Side-chain changes in a minibinder against a TetR family transcriptional regulator

The target was a TetR family transcriptional regulator from Pseudomonadota.

Target sequence: MTLADDTHLRADAQQNRDKILAAAEEIFLDRGAMVSMNEVARHAGVGIGTLYRRFPTREDLLAEAYSARFVAFAEEMQARARQADAVSVLRSYLEQLVRHTIVYRGFAATLGIVLKTGTRGCIATTNVGQQLLQSAQDSGCVRADVTFDDLVCVAMAISLSVEQNENAHSRITHLVCVFTNGIVVGSPV

Starting binder sequence: SIRVRDAISEIRKIVARFKKQVREIAEEKGYDSSSVLDEMDDLEDVFIDMARNKAKDDDGDDDDVDDGFISDDFVEKVLDRLQKALENLVEEFR

Backbone model:
Amino acid sequence: MTLADDTHLRADAQQNRDKILAAAEEIFLDRGAMVSMNEVARHAGVGIGTLYRRFPTREDLLAEAYSARFVAFAEEMQARARQADAVSVLRSYLEQLVRHTIVYRGFAATLGIVLKTGTRGCIATTNVGQQLLQSAQDSGCVRADVTFDDLVCVAMAISLSVEQNENAHSRITHLVCVFTNGIVVGSPV
Amino acid sequence: SIRVRDAISEIRKIVARFKKQVREIAEEKGYDSSSVLDEMDDLEDVFIDMARNKAKDDDGDDDDVDDGFISDDFVEKVLDRLQKALENLVEEFR
Repeated sequence: MTLADDTHLRADAQQNRDKILAAAEEIFLDRGAMVSMNEVARHAGVGIGTLYRRFPTREDLLAEAYSARFVAFAEEMQARARQADAVSVLRSYLEQLVRHTIVYRGFAATLGIVLKTGTRGCIATTNVGQQLLQSAQDSGCVRADVTFDDLVCVAMAISLSVEQNENAHSRITHLVCVFTNGIVVGSPV
Repeated sequence: SIRVRDAISEIRKIVARFKKQVREIAEEKGYDSSSVLDEMDDLEDVFIDMARNKAKDDDGDDDDVDDGFISDDFVEKVLDRLQKALENLVEEFR
């Protein structure tokens, strides 16, 4: 294979990736995150084998499809961290993580696996969340035994509880406040 | 854990079973099965490659990859995903 042939093959692979991701975004919004991988392939106009070569699991596909939004989310949270108190920013992070997680019906069920896929967006989201939690704990505002995995677990639970109800916004804020108030040092038991 | 060659054998057995179903449907209804059978062959190759690549990641040696080992949990997940994809191909063909 010549250098020109290799460059052409890489361009074709990138075009297939972009096609698959665009189709995945559309169908996840329309039919949810649990739509079959076969149906994603058909919507993208690619073979099922081509889809699995590029995205071995549904979680890989979800992570890549949502990567840009997770990057933007992480950048926003980093900016807020410079301008607001640690507890307020941590509450905002948890609330926004829930709101992102409910964009696709069914996404919440697999969020923990998605965040571990190693995509740029998932890494950025995890890193900023860990930094925000650590900062709140270092300042003495949040109890030391709360882990980032606890935050993900709570986000999944809240997301699952509200994804079937169009009144999700008011319940999200309330449940996030209940949880975050409960982890602040000195809160009544 | 199981040997990679045993996981590959399971992958081939599942694909063969679903290809048989496709051939039976095609004979009964007069359908052309060549496209879906080709797609099942490609899917088989992809899933065999997944098993081999997982074994390389765990063992780190390209030589005799099929003699290597992979976890039962990973194989169970691979076979489940493969079976669901094959079931959907048969349903589309019907």

All structures and effects described here were computed, and none was confirmed by experiment.

The first mutant, Asp49Glu/Met50Ile/Arg81Asp/Leu89Phe, ranked better than the starting design and became the current lead. Ile50, on binder helix 2, kept methionine's contacts with target Tyr52 and Pro56, while position 49 stayed out of steady contact. On helix 3, Phe89 settled against target Ile48, which leucine had only grazed, and position 81 exchanged contact with target Thr57 for a faint one with Tyr52. Binder Lys77 gained a salt bridge to target Glu59, while binder Glu39 lost one to target Arg42. Improved nonpolar packing may have helped, but no change could be credited individually.

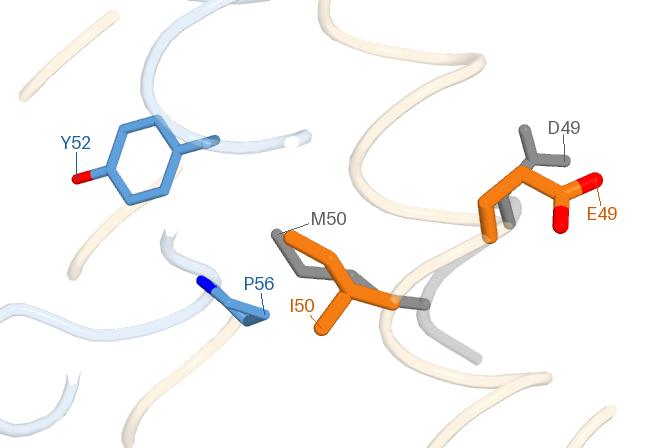
Met50Ile and Asp49Glu with target Tyr52 and Pro56, showing old side chains in gray, new ones in orange and target residues in blue. The close-ups each come from a single predicted structure, whose polar contacts are dashed; some don't hold up in repeat predictions, and the text doesn't count them.

With Phe74Trp/Lys77Arg/Asp81Met/Glu92Trp, computed binding went down sharply, and the binder could not be placed reliably. In the lead, Lys77 and Glu92 had formed salt bridges with target Glu59 and Arg42, while Phe74 and Asp81 had skimmed the surface. Tryptophan cannot supply the charge at position 92, although any of these helix 3 changes could have contributed.

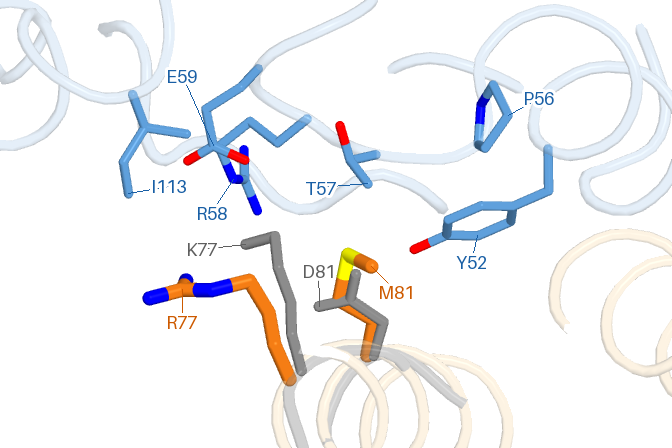
Lys77Arg and Asp81Met overlaid on the lead's pose, with target Tyr52, Pro56, Thr57, Arg58 and Glu59.

Ala85Lys was a much poorer predicted binder, with no dependable binding mode. The backbone of binder Ala85 had hydrogen-bonded to target Asn38. Such a close approach probably left little room for a long, charged side chain.

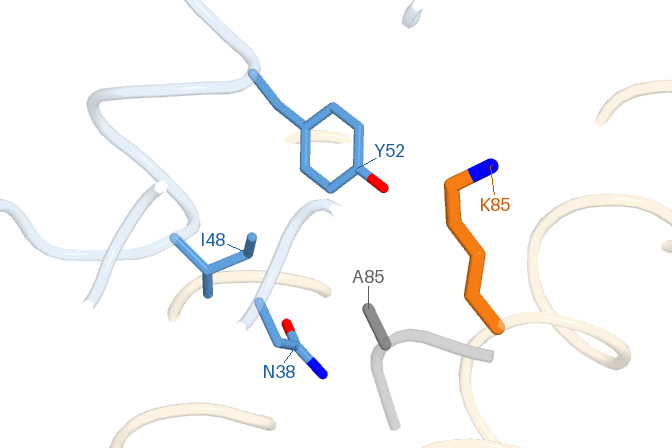
Ala85Lys with target Asn38, Ile48 and Tyr52.

Asn88Asp left predicted affinity about the same, and the lead was retained. Both side chains rested against target Asn38. They are nearly identical in shape, and this helix 3 site appeared indifferent to the added charge.

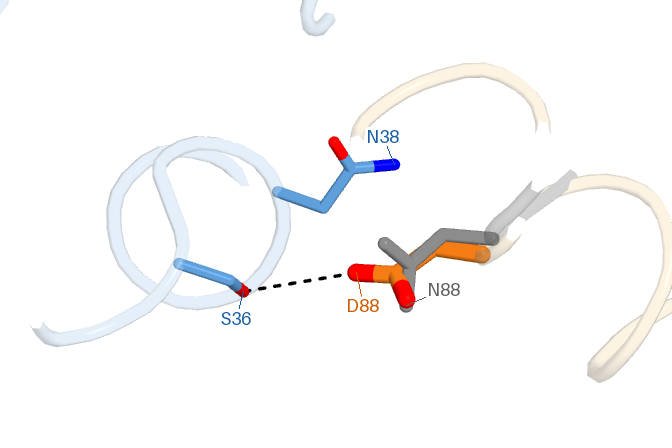
Asn88Asp with target Ser36 and Asn38.

Asp42Glu/Asp81Asn/Lys84Asn/Glu92Pro ranked far worse, and its position on the target was uncertain. The changes lengthened the acid that had paired with target Arg53, removed the one paired with target Arg42, and neutralized residues lying loosely beside target Tyr52 and Asn38. Proline also tends to disrupt helices, but the individual effects could not be separated.

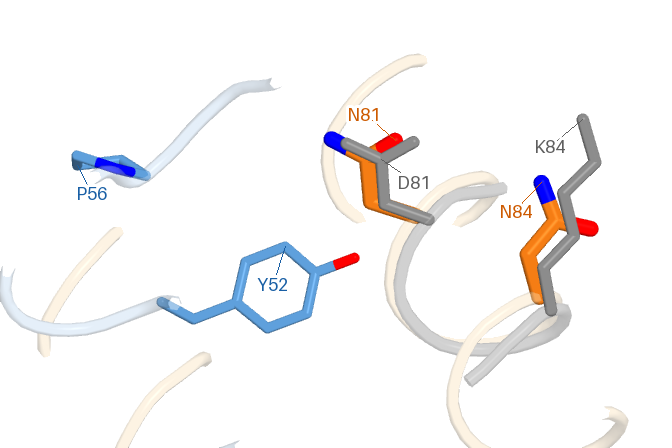
Asp81Asn and Lys84Asn with target Tyr52 and Pro56.

Computed binding held roughly steady with Glu92Asp, which was not adopted. The shorter side chain still formed the salt bridge to target Arg42, suggesting that either acid could serve near the end of helix 3.

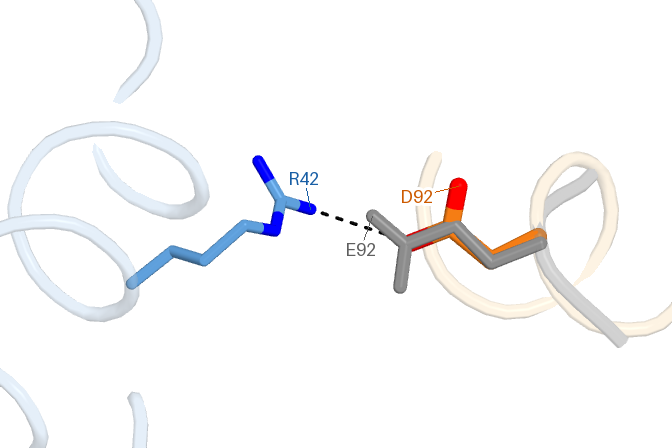
Glu92Asp with target Arg42.

For Leu43Ile, predicted affinity was much lower. Leucine on helix 2 had lain against target Ile48. Isoleucine kept that contact and also reached target Tyr52, and binder Glu49 gained a salt bridge to target Arg53, so the contacts did not explain the loss. Branching next to the backbone may have suited the helix or its packing less well.

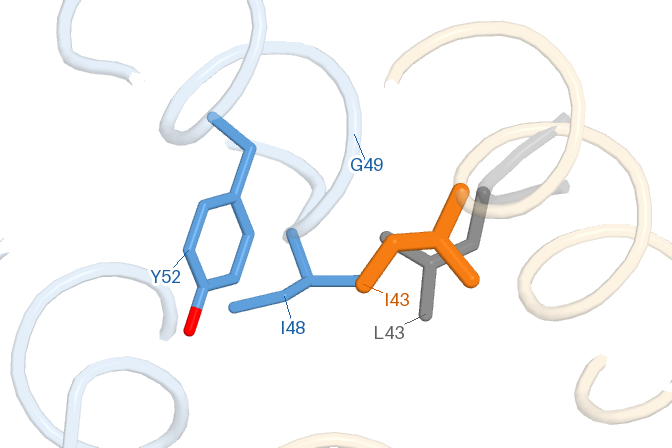
Leu43Ile with target Ile48, Gly49 and Tyr52.

Asp81Asn on its own ranked far worse than the lead. Where aspartate had only brushed target Tyr52, asparagine sat against it and hydrogen-bonded to the backbone of target Pro56, and the bridge from binder Glu49 to target Arg53 appeared again. These gains did not account for the result. The negative charge may have mattered near an arginine-rich part of the target.

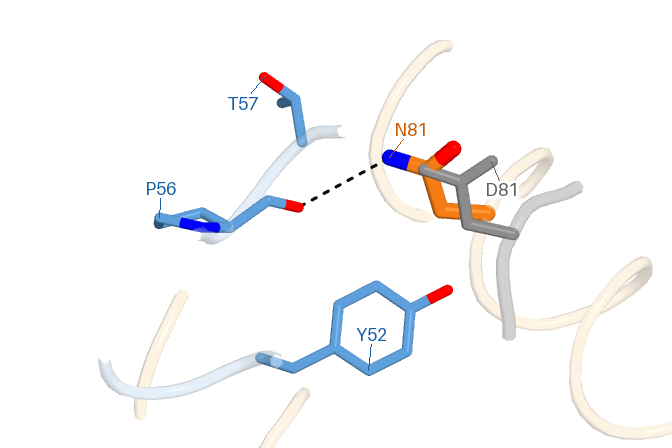
Asp81Asn with target Tyr52, Pro56 and Thr57.

Computed binding went up with Lys84Glu, and this mutant became the current lead. Lysine on helix 3 had made only marginal contact with target Asn38, whereas glutamate formed a salt bridge with target Arg58. Reversing the charge plausibly made the binder more complementary to this basic patch.

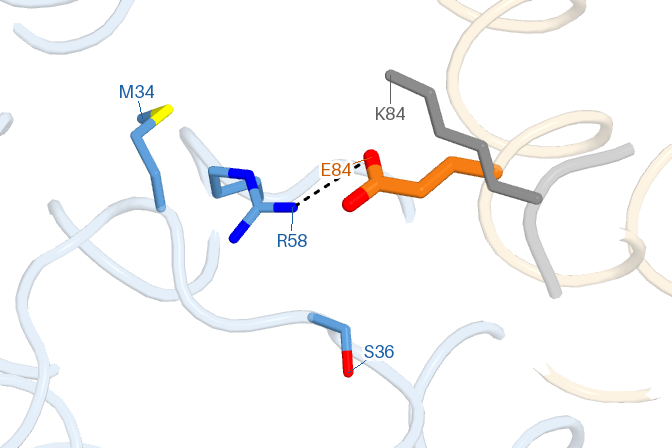
Lys84Glu with target Met34, Ser36 and Arg58.

Phe89His ranked about level with the lead and was set aside. The smaller, more polar ring largely withdrew from target Ile48. Binder Glu84 lost its bridge to target Arg58, and binder Ala85 and Asn88 lost hydrogen bonds to target Asn38. Meanwhile, binder Phe74 and Asp81 settled against target Thr57 and Tyr52, respectively, which may have compensated.

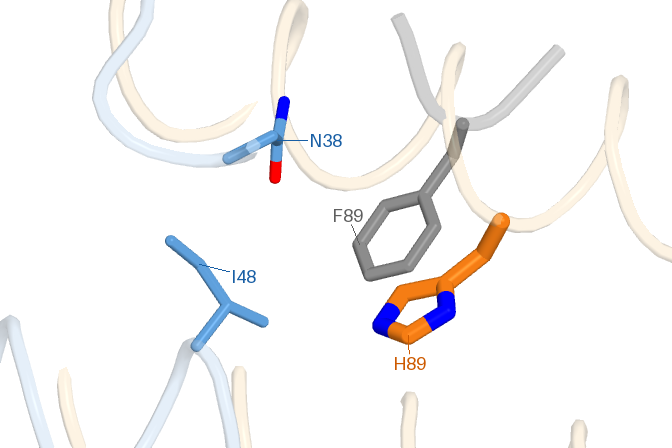
Phe89His with target Asn38 and Ile48.

Predicted affinity was far lower for Lys77Asp. Lysine on helix 3 had formed a salt bridge with target Glu59, despite lying near the like-charged Arg58. Aspartate instead placed a negative charge beside Glu59. Turning attraction into repulsion was the likely cause, and closer contact between binder Asp81 and target Tyr52 did not offset it.

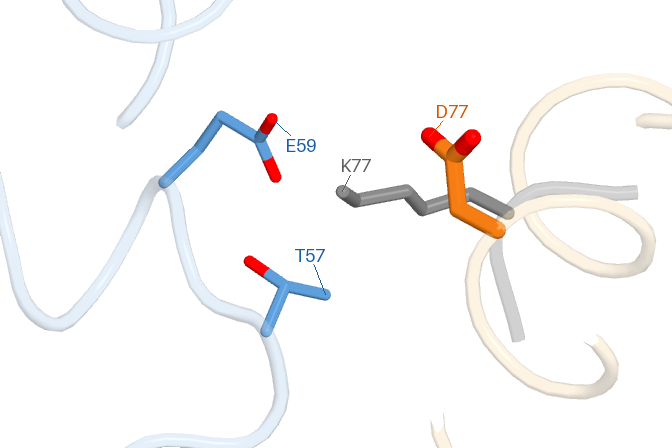
Lys77Asp with target Thr57 and Glu59.

Phe47Lys/Ile50Val/Phe74Ala/Ala85Val was a poorer predicted binder than the lead. Lys47 still lay against target Tyr52, though without an aromatic ring. The smaller Val50 lost hold of target Tyr52 and Pro56, and Ala74 no longer reached target Thr57. Val85 kept the backbone hydrogen bond to target Asn38 and added packing with Asn38, Ile48 and Tyr52, but binder Glu84 lost its salt bridge. Thinner nonpolar cover over target Tyr52 and Pro56 was one possible cause among several.

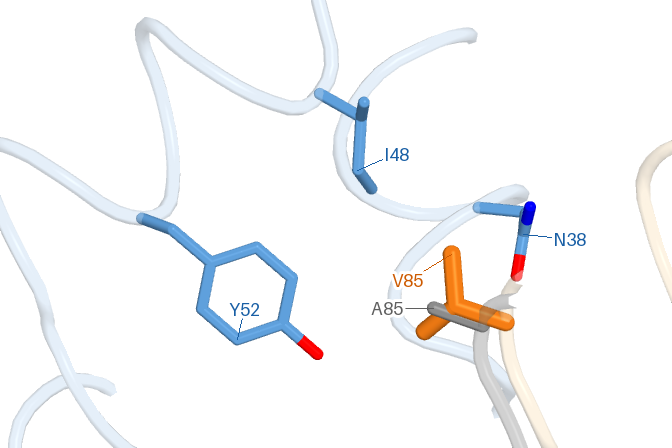
Ala85Val with target Asn38, Ile48 and Tyr52.

Asp57Lys ranked better and was carried forward as the current lead. Neither residue at this helix 2 position made steady contact with the target. Binder Asp81 came to rest against target Tyr52, while the bridge from binder Glu84 to target Arg58 and the hydrogen bonds from binder Ala85 and Asn88 to target Asn38 disappeared. The contacts offered no clear explanation. Lysine may have acted indirectly, perhaps by easing repulsion with the acidic stretch just after it in the binder.

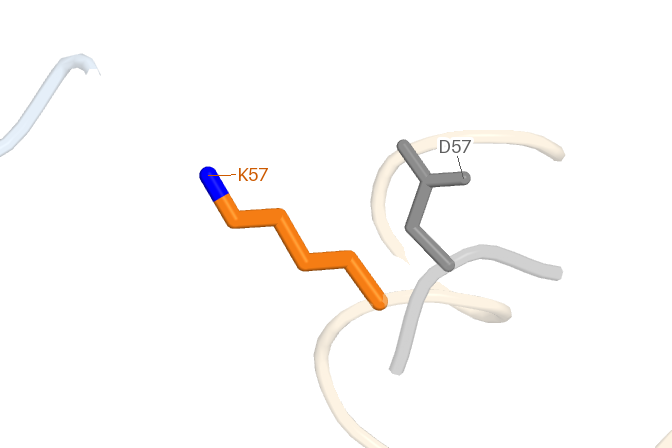
Asp57Lys, with no target residue close enough to be drawn.

With Glu84His, computed binding went down steeply. Glutamate in the current lead had only grazed target Ser36 and Asn38, and histidine grazed Asn38. Binder Ala85 and Asn88 regained their hydrogen bonds to target Asn38, to no net benefit. The acid may have been contributing through longer-range attraction even without a steady salt bridge.

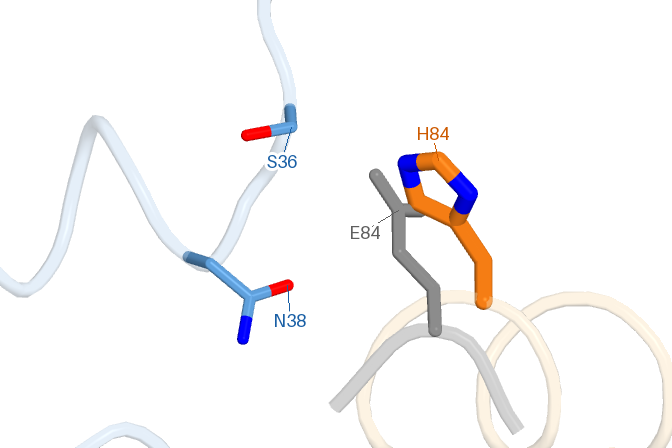
Glu84His with target Ser36 and Asn38.

Glu84Thr gave a lower predicted affinity, though the drop was smaller than with histidine. Threonine likewise made only light contact with target Asn38, and the same hydrogen bonds returned. Glutamate had now outranked lysine, histidine and threonine, consistent with a preference for negative charge at this position.

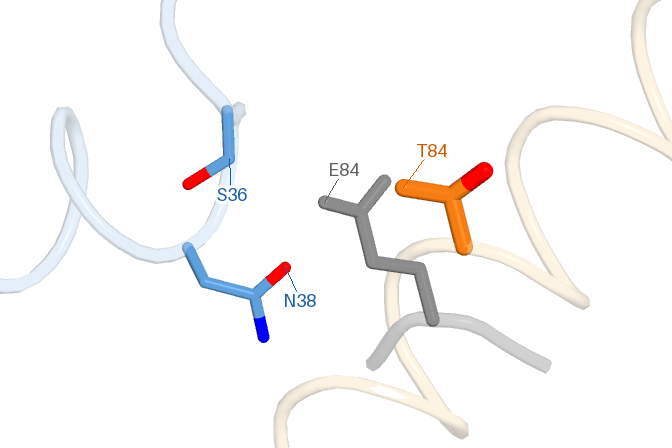
Glu84Thr with target Ser36 and Asn38.

Phe89Met was a comparable predicted binder, and the lead stayed in place. Methionine preserved the nonpolar contact with target Ile48. Binder Ala85 and Asn88 recovered their hydrogen bonds to target Asn38, while binder Ile50 and Asp81 lost contact with target Tyr52. An aromatic ring thus appeared dispensable at position 89.

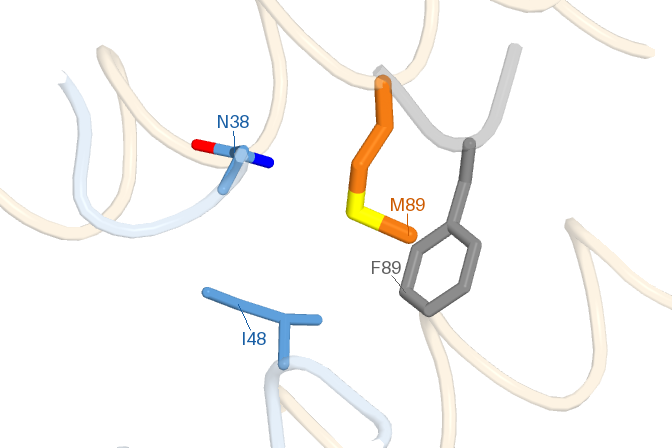
Phe89Met with target Asn38 and Ile48.

Asp42Tyr/Val46Asn/Lys77Met/Glu92Tyr ranked far worse and yielded no trustworthy model of the complex. It removed the binder charges that had paired with target Arg53, Glu59 and Arg42. It also put a polar amide in place of Val46, which had nestled against target Gly49, Tyr52 and Arg53. Any of these losses could have mattered.

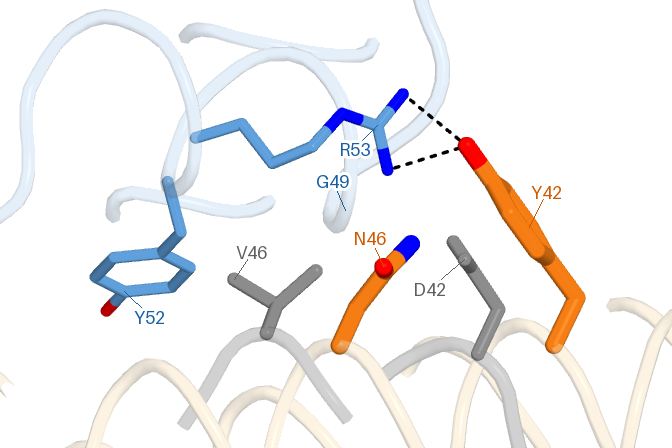
Val46Asn and Asp42Tyr with target Gly49, Tyr52 and Arg53.

Computed binding went down markedly for Asp42Pro/Asp81Asn/Asn88Met/Glu92Asn. Pro42 and Asn92 made no lasting target contact, so the salt bridges to target Arg53 and Arg42 were gone. Asn81 and Met88 kept the contacts with target Tyr52 and Asn38, respectively, and binder Ala85 replaced Leu43 against target Ile48. The lost bridges and a proline within helix 2 were plausible causes, but Asp81Asn alone had already been very unfavorable in an earlier lead.

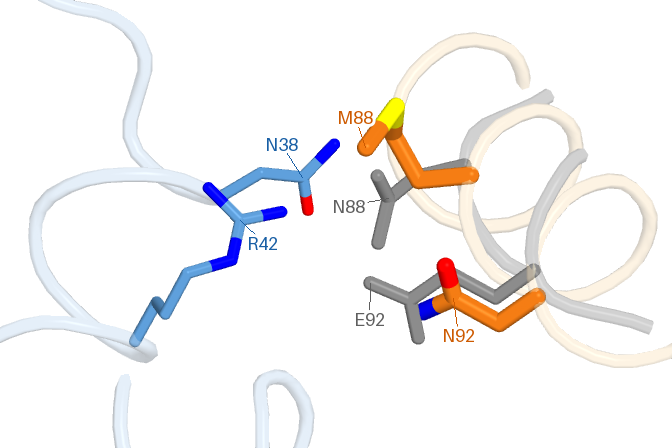
Asn88Met and Glu92Asn with target Asn38 and Arg42.

The best design overall was the lead obtained with Asp57Lys, which carried Asp49Glu/Met50Ile/Asp57Lys/Arg81Asp/Lys84Glu/Leu89Phe. It ranked far better than the starting design, and its interface was modelled with confidence.

Final binder sequence: SIRVRDAISEIRKIVARFKKQVREIAEEKGYDSSSVLDEMDDLEDVFIEIARNKAKKDDGDDDDVDDGFISDDFVEKVLDDLQEALENFVEEFR

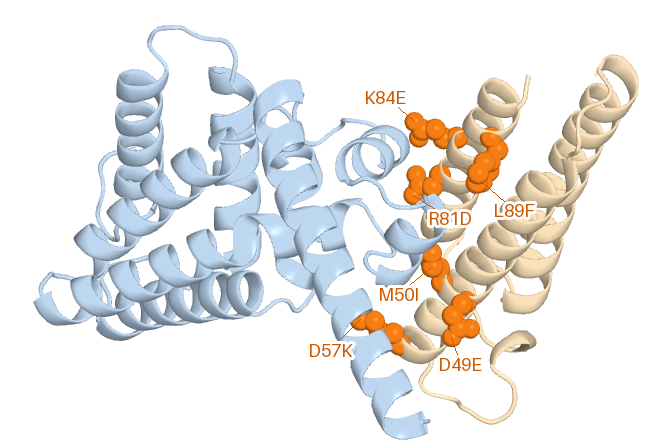
The final complex, with the target in pale blue, the binder in pale orange and side chains that differ from the start as orange spheres.

Taken together, the predictions favored a nonpolar center bordered by matched charges. On binder helix 2, Leu43 met target Ile48, while Val46, Phe47 and Ile50 covered target Tyr52 and its surroundings. On helix 3, Phe74 met target Thr57 and Phe89 met Ile48, with methionine or histidine also tolerated at 89. Around this center, the favored design placed an acid at binder position 42 for target Arg53, either acid at 92 for Arg42, and lysine at 77 for Glu59, although the charges at 42 and 92 were never removed singly. Asparagine or aspartate at 88 suited target Asn38. Binder Asp81, Glu84 and Lys57 were also preferred, despite forming no salt bridge with the target in the final model.

The predictions argued against an acid at binder position 77, a long charged side chain at 85, isoleucine at 43, and giving up the negative charge at 81 or 84. Additional contacts alone were a poor guide, since several mutants gained them and still ranked worse.